# How does an antibody Fv meet a winged helix domain?

A helical tyrosine is the most distinctive residue of this site: large, aromatic, and flanked by charged and polar neighbours. It belongs to a winged helix DNA-binding domain-containing protein, the target here, and the binder is an antibody Fv made of a VH and a VL. Nothing below is measured: structures and outcomes alike are computed, with binding predicted from how a model rates each interface.

Target sequence: MSDPQVPPALDKEIHHPTRLTVAAFLSGCAEAEFSAVRDYCGVSDSVLSKTVTALEKAGYVSVRKGYFGKRPRTWLSLTFTGRRALAAHLAALEQIAGAARRAGAEGAPPEA

Starting binder: VH: EVQLQQSGPELVQPGASVKISCKTSGYTNTVTYIHWVKQSHGKSLEWIGGINTVFGITSYKQSFKDKATLTVDKSSSTAYMELNSLTSEDSAVYYCATGNGDYWGQGTLVTVSA VL: DILLTQSPAILSVSPGERVSFSCRASQSVGDSLHWFQQRINGSPRLLIEYAAYLASGIPSRFSGSGSGTDFTLTINSVESEDIADYYCQQGYEYPLTFGSGTKLEIK

In silico complex, binder last:
């Protein structure tokens, strides 16, 4: 017996467009350069930096600094904790969307 | 090597619209963001906005929100900027550029006739 | 919007001289400050990214320094091919902004 007024728990550290996009991008790779994540997310340096700081504080993102030639580089990766948190958050979102779709379909005629 | 090829010059009347293309060639899978920049004659560069080429998500400078519309066609690796309701103040060279500005198009001259 | 003030508007130097370009931001941009060269009838060309780092293919006579609000581009021995306009640009926050430029002339 489910209580339809109790929503699935969403991870407040991930439930933000930029934070979710960063986590999702990093889940598809071992690590990525800061500028690649920035371009993919379509945000400024300051927005990504603040997003990464928040995700790092949450324990979801790891930051590695090094060099490519003489140029410093920053690489980002999703931690084990971050991967599990993202998966749980996506599952919660799917549960919300699926329940809403089923509720809407009860009022519509069936299609072939 | 990435190359950005823009459409040719436009001579248009006030009140008209123009759509500028920016085609990416070379290692196109590495280009995920395109900036658009305006340069009026003899003046500095002004950022108009940009577009994420994966999702089509846009950002605009506030003064251009009602002037410019940015789109992408993923199948042709082409970004577009449409400028509407043209006035003489819109006469400029318009550039597209990649994320960090590593690559720029050759520029598109738009001239709005008085 | 972050204002970038470039000074001077025009630099006029002889070949072989050392020249420096100034860019001041109206608020801190950290190290998110980039330098571009634009020759007459040309597109902008990235010279320096993140205040200090040479872009690919840029000669070592170019260098950059600074952080926060005060930034400098330096050419340690000017060549005739360096005749151009030079712009700083901040990538710290939207809207992205450019300085008004400094024109380099060779005597």
């Amino acid at each position: 017996m489910s209580d339809p007024q109790v929503p699935p728990a969403l991870d407040k550290e991930i439930h933000h467009p930029t934070r979710l996009t960063v986590a999702a991008f990093l889940s598809g790779c071992a690590e990525a350069e800061f500028s690649a994540v920035r371009d993919y997310c379509g945000v400024s340096d300051s927005v990504l930096s603040k997003t990464v700081t928040a995700l790092e504080k949450a324990g979801y993102v790891s930051v590695r600094k090094g060099y490519f030639g003489k140029r410093p580089r920053t690489w980002l990766s999703l931690t084990f904790t971050g991967r599990r948190a993202l998966a749980a958050h996506l599952a919660a979102l799917e549960q919300i969307a699926g329940a809403a779709r089923r509720a809407g379909a009860e009022g519509a005629p069936p299609e072939a | 090597e990435v190359q950005l090829q823009q459409s040719g010059p436009e001579l248009v009347q006030p009140g008209a619209s123009v759509k500028i293309s920016c085609k990416t060639s070379g290692y196109t899978n590495t280009v995920t963001y395109i900036h658009w920049v305006k340069q009026s004659h003899g003046k500095s560069l002004e950022w108009i906005g940009g577009i994420n080429t994966v999702f089509g998500i846009t950002s605009y400078k506030q003064s251009f929100k009602d002037k410019a519309t940015l789109t992408v066609d993923k199948s042709s690796s082409t970004a577009y900027m449409e400028l509407n309701s043209l006035t003489s103040e819109d006469s400029a060279v318009y550039y597209c550029a990649t994320g960090n500005g590593d690559y720029w198009g050759q520029g598109t001259l738009v001239t709005v006739s008085a | 919007d972050i204002l970038l003030t470039q000074s001077p508007a025009i630099l006029s130097v002889s070949p072989g001289e050392r020249v420096s370009f100034s860019c001041r931001a109206s608020q801190s941009v950290g190290d998110s400050l980039h330098w571009f060269q634009q020759r007459i009838n040309g597109s902008p060309r990235l010279l320096i990214e993140y205040a200090a780092y040479l872009a690919s293919g840029i000669p070592s006579r170019f260098s950059g320094s600074g952080s926060g609000t005060d930034f400098t581009l330096t050419i340690n021995s000017v060549e005739s091919e360096d005749i151009a306009d030079y712009y700083c640009q901040q990538g710290y926050e939207y809207p992205l902004t450019f300085g008004s430029g400094t024109k380099l002339e060779i005597k």

Residues are numbered sequentially along each chain, so antibody numbering schemes do not apply.

That tyrosine is the target's Y40. In the starting model, VH N52, V54 and F55, all in CDR-H2, gather around it, while VH N100 hydrogen-bonds to the target's R38. The VL covers the neighbouring stretch: S32 and Y50 meet the target's D45, Y92 and Y94 reach the residues from G42 to S46, and E49 forms a salt bridge with the target's R71.

Each variant below is compared with the current lead, which changes only when a variant is predicted to bind better.

## VH N52H

What happens when the asparagine at VH position 52, in CDR-H2, becomes histidine? The replacement is predicted to be harmful, and the starting design remains the current lead. N52 hydrogen-bonds through its side chain to the backbone of the target's Y40. H52 keeps that bond and also rests against Y40, but VH V54 loses its own contact there. Perhaps the bulkier ring crowds its neighbour.

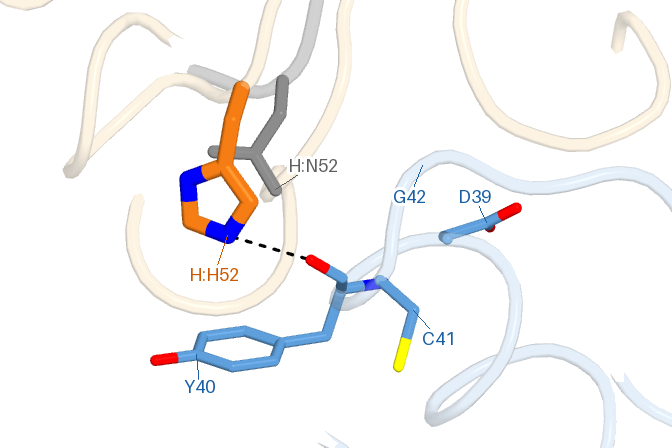
Close-up of VH N52H, with the old side chain in gray, the new one in orange and the target's D39, Y40, C41 and G42 in blue. Each close-up shows one of several predicted models, with close polar atoms joined by dashes; some don't hold up in repeat predictions, and the text doesn't count them.

## VH N52Q

And if the same asparagine becomes glutamine? This variant is predicted to be helpful, and Q52 enters the current lead. Q52 also keeps the bond to the backbone of Y40 and adds contact with the tyrosine itself, this time while VH F55 loses its contact. Gains and losses look much like those of histidine, so the contacts alone do not separate the two. One plausible difference is that glutamine keeps asparagine's amide and simply extends its reach.

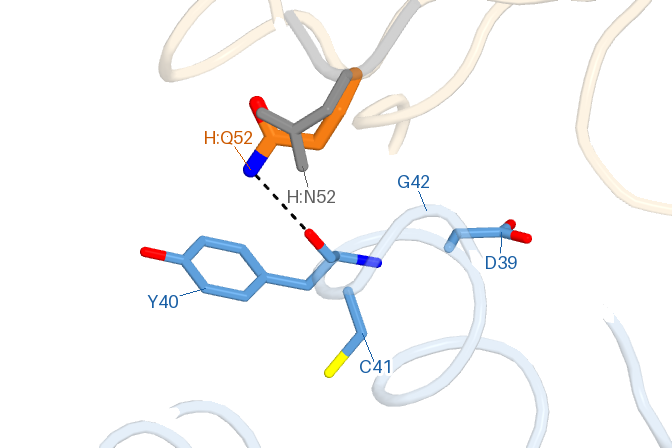
Close-up of VH N52Q beside the target's D39, Y40, C41 and G42.

## VH T32Y

In CDR-H1, can a tyrosine do the work of the threonine at VH position 32? It is predicted to do more: the replacement is helpful, and Y32 joins Q52 in the current lead. T32 offers one side-chain hydrogen bond to the backbone of the target's Y40. Y32 gives that up and instead lies against F25, A36, D39 and Y40. The likely reason is that a large aromatic side chain suits a patch containing two aromatic residues.

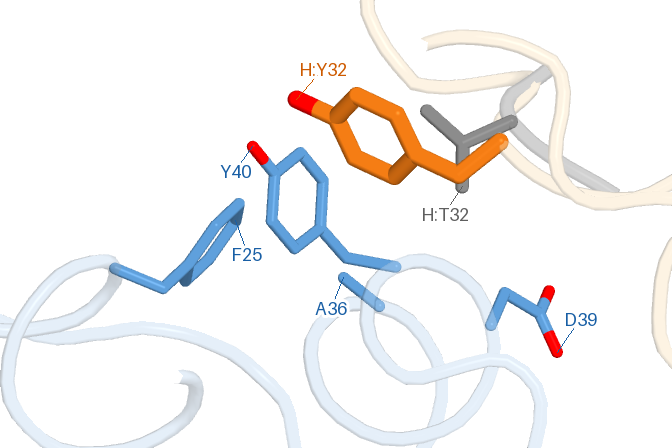
Close-up of VH T32Y beside the target's F25, A36, D39 and Y40.

## VL Y94F

How much depends on the hydroxyl of the tyrosine at VL position 94, in CDR-L3? A great deal, it seems, because replacing it with phenylalanine is predicted to be strongly harmful. The current lead stands. Y94 sits against the target's V43 and S44, but the model does not place the variant reliably, so no new contacts can be read. Losing a polar group beside a polar loop may contribute, though the contacts do not explain so large a drop.

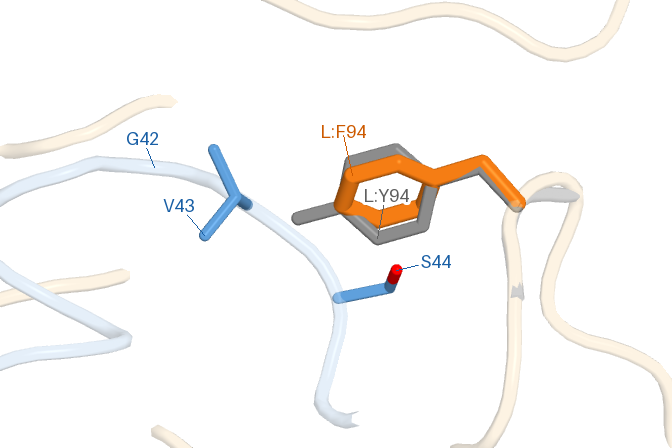
Close-up of VL Y94F, the variant laid onto the earlier design's pose, beside the target's G42, V43 and S44.

## VH Y33A

What if the tyrosine at VH position 33, in CDR-H1, is cut back to alanine? The change is predicted to be harmless, neither gaining nor losing noticeably, and the current lead keeps Y33. The tyrosine touches the target's D39 and G42; A33 still meets D39 but no longer G42. The lost contact therefore appears to be worth little.

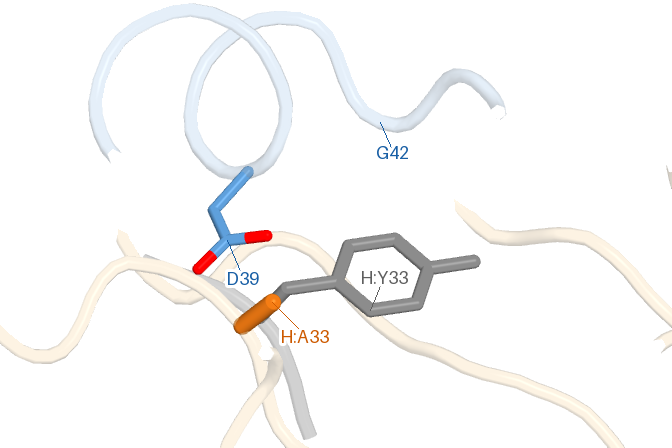
Close-up of VH Y33A beside the target's D39 and G42.

## VL S32D, Y53K and Y92H

Now three VL replacements arrive together: S32D in CDR-L1, Y53K in CDR-L2 and Y92H in CDR-L3. What does the set do? It is predicted to be strongly harmful, and none of it is carried forward. In the current lead, S32 hydrogen-bonds to the target's D45, Y53 lies against P72, and Y92 holds S44 and S46 through its backbone. The variant has no trustworthy pose, so its contacts cannot be compared. Charge offers one possible reason: D32 would face the acidic D45, and K53 would sit near the basic R71. This variant cannot say which replacement matters most.

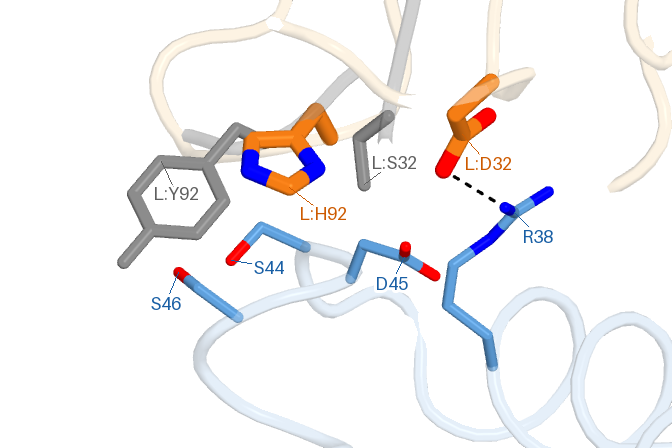
Close-up of VL Y92H and S32D beside the target's R38, S44, D45 and S46.

## VH Y32K and Y33R, VL Y94F

Could two basic residues in CDR-H1, Y32K and Y33R, work alongside Y94F in the VL? Together they are predicted to be harmful, and the current lead is unchanged. K32 keeps contact with the target's F25, D39 and Y40 but loses A36. R33 keeps D39 and G42 and gains a side-chain hydrogen bond to the backbone of V43, while F94 touches G42, V43 and S44. On paper little is lost, so the contacts do not account for the result. Y94F is already harmful alone, which leaves the share of the two VH replacements unknown.

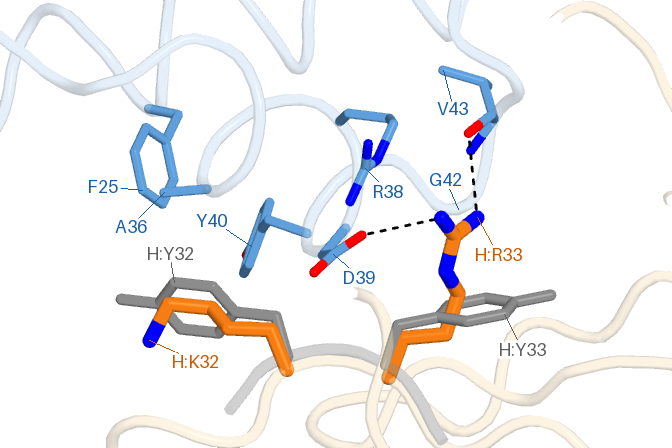
Close-up of VH Y32K and Y33R beside the target's F25, A36, R38, D39, Y40, G42 and V43.

## VL Y92N

Does the tyrosine at VL position 92 matter for its side chain or for its backbone? Replacing it with asparagine is predicted to be harmless, though it earns no place in the current lead. Y92 hydrogen-bonds through its backbone to the target's S44 and S46, and its side chain leans on S46. N92 keeps the backbone bonds and loses only the side-chain contact, which suggests that the backbone does most of the work.

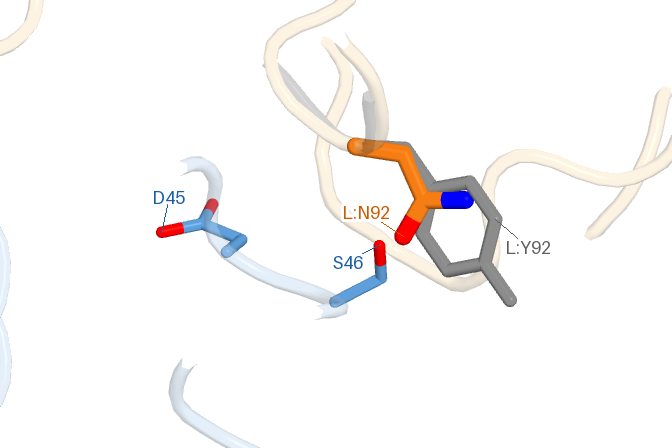
Close-up of VL Y92N beside the target's D45 and S46.

## VH Y32F

Is the hydroxyl of Y32, in CDR-H1, needed? Apparently not: phenylalanine is predicted to be harmless here, and the current lead keeps its tyrosine. F32 touches the same four target residues, F25, A36, D39 and Y40. The aromatic ring, present in both, probably supplies most of what this position offers.

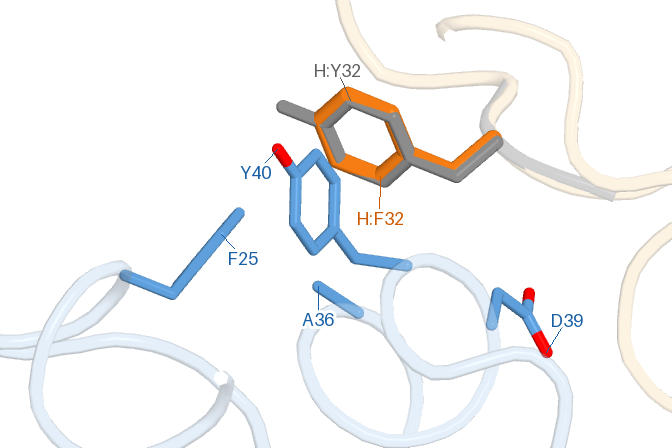
Close-up of VH Y32F beside the target's F25, A36, D39 and Y40.

## VL Y92H

What does histidine do at VL position 92 when it comes alone? It too is predicted to be harmless, and Y92 stays in the current lead. H92 keeps every contact: the backbone bonds to the target's S44 and S46, and the side chain against S46. This replacement is therefore unlikely to explain, by itself, the failure of the VL trio that included it.

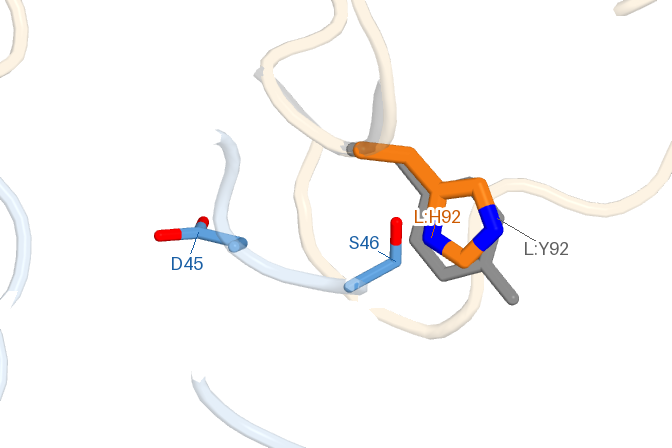
Close-up of VL Y92H beside the target's D45 and S46.

## VL Y53H

Can histidine stand in for the tyrosine at VL position 53, in CDR-L2? The prediction is again harmless, with no gain that would alter the current lead. Both Y53 and H53 rest against the target's P72. Either ring seems able to cover the proline.

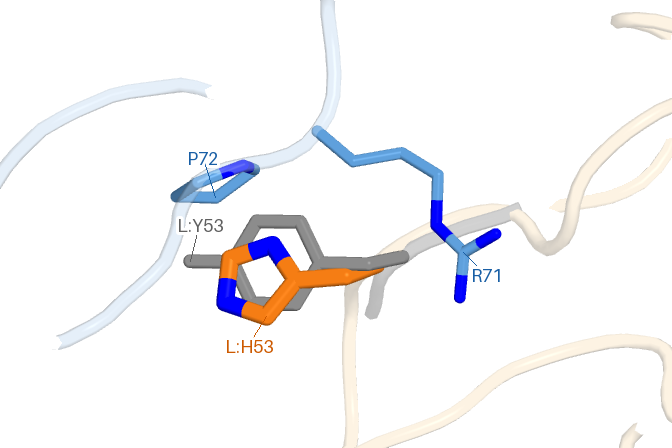
Close-up of VL Y53H beside the target's R71 and P72.

## VL S56D

The target's R71 is basic, so does an acidic residue at VL position 56, in CDR-L2, attract it? Aspartate is predicted to be harmless rather than helpful, and S56 remains. Serine and aspartate alike only graze R71, and no salt bridge forms. Opposite charge probably counts for little with so slight a contact.

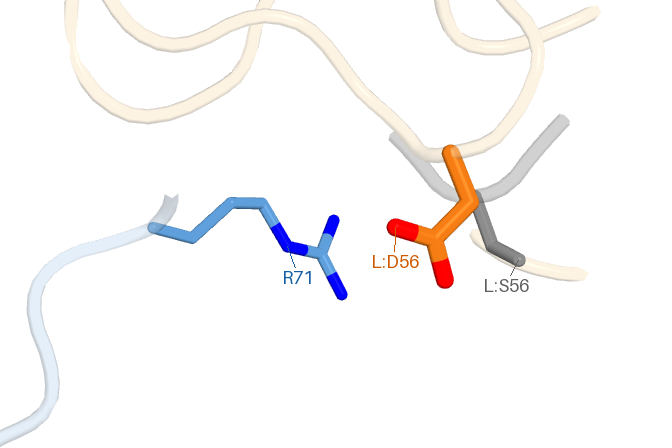
Close-up of VL S56D beside the target's R71.

## VL S32G

What remains at VL position 32, in CDR-L1, if the serine becomes glycine? Too little, by the model's estimate: the replacement is predicted to be harmful, and the current lead keeps S32. The serine both touches and hydrogen-bonds to the target's D45, whereas G32 makes no lasting contact with the target. Glycine has no side chain to offer, which probably explains the loss.

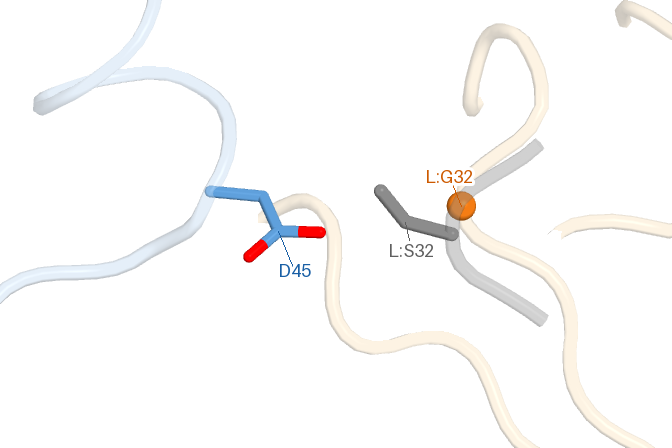
Close-up of VL S32G beside the target's D45.

## VH Y33A and I57K, VL A55M

Suppose Y33A returns with two CDR-H2 and CDR-L2 companions, VH I57K and VL A55M. Does the company change its effect? This variant is predicted to be helpful, and all three replacements enter the current lead. A33 again keeps D39 and gives up G42. K57, where isoleucine had no steady contact, hydrogen-bonds through its side chain to the backbone of the target's C41 and G42. M55 settles against R71, which A55 merely brushed. Since Y33A alone is neutral, the gain probably comes from K57, M55 or both, but they are never separated.

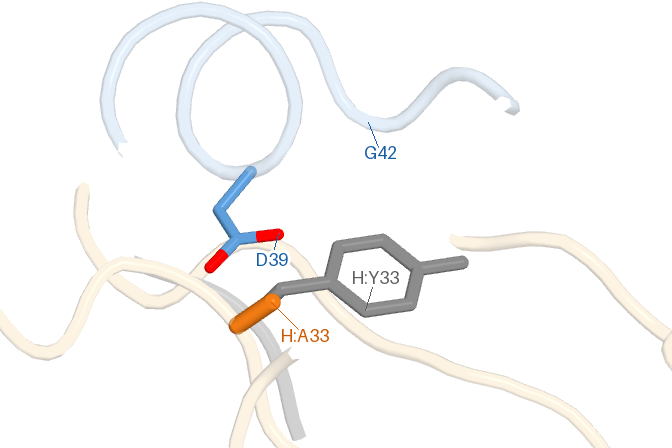
Close-up of VH Y33A beside the target's D39 and G42.

## VL Y50L

Does the tyrosine at VL position 50, in CDR-L2, need its polar group? Leucine is predicted to be harmless, and the current lead keeps Y50. The tyrosine hydrogen-bonds to the target's R38 and D45; L50 loses both bonds and only skims D45. The contacts would suggest a cost, yet none is predicted, and they do not show why.

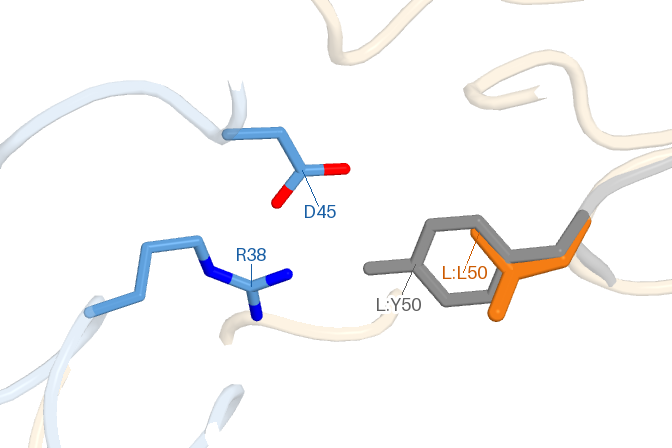
Close-up of VL Y50L beside the target's R38 and D45.

## The best design, and what this target wants

The overall best is the design with VH T32Y, Y33A, N52Q and I57K and VL A55M. It is predicted to bind far better than the starting binder, with a confidently modelled interface.

Final binder: VH: EVQLQQSGPELVQPGASVKISCKTSGYTNTVYAIHWVKQSHGKSLEWIGGIQTVFGKTSYKQSFKDKATLTVDKSSSTAYMELNSLTSEDSAVYYCATGNGDYWGQGTLVTVSA VL: DILLTQSPAILSVSPGERVSFSCRASQSVGDSLHWFQQRINGSPRLLIEYAAYLMSGIPSRFSGSGSGTDFTLTINSVESEDIADYYCQQGYEYPLTFGSGTKLEIK

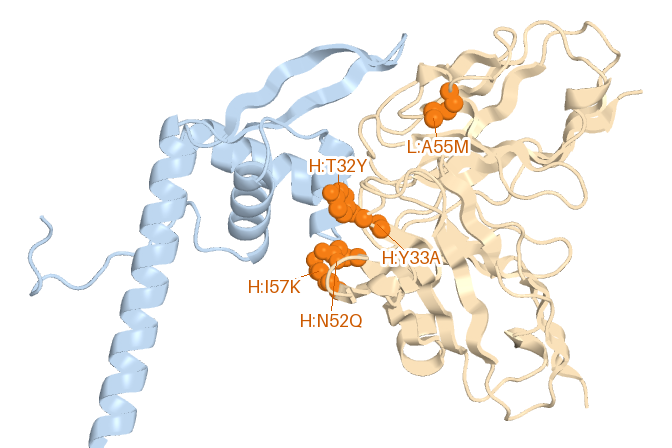
The whole final complex, with the target in pale blue, the binder in pale orange and the side chains that differ from the start as orange spheres.

Around the target's Y40, the predictions favor an aromatic side chain at VH 32, where tyrosine and phenylalanine score alike and threonine does less well. At VH 52 they favor a flexible amide, glutamine over asparagine, and disfavor histidine. VH 33 can be small. A lysine at VH 57, reaching the backbone of C41 and G42, is promising but unproven on its own, as is methionine at VL 55 against R71.

Along the target's loop and D45, VL 94 should stay tyrosine, since phenylalanine is harmful alone and appears in another harmful set. VL 32 needs a small polar side chain: glycine fails, and aspartate appears only in a failed trio, so its own effect is uncertain. VL 92 works mainly through its backbone and tolerates asparagine or histidine. VL 53 accepts tyrosine or histidine, with lysine in doubt for the same reason as aspartate. VL 50 and VL 56 tolerate the single changes tried.

Other contacts are never tested by replacement: VH V54 and F55 against Y40, VH N100 with R38, VL G91 with D45, and VL E49, whose salt bridges reach R71 and R73 in the final model. Keeping them is the cautious choice. What to avoid, as far as these predictions go, is removing the side chain that meets D45, trimming the hydroxyl at VL 94, or assuming that an added charge helps where contact is slight.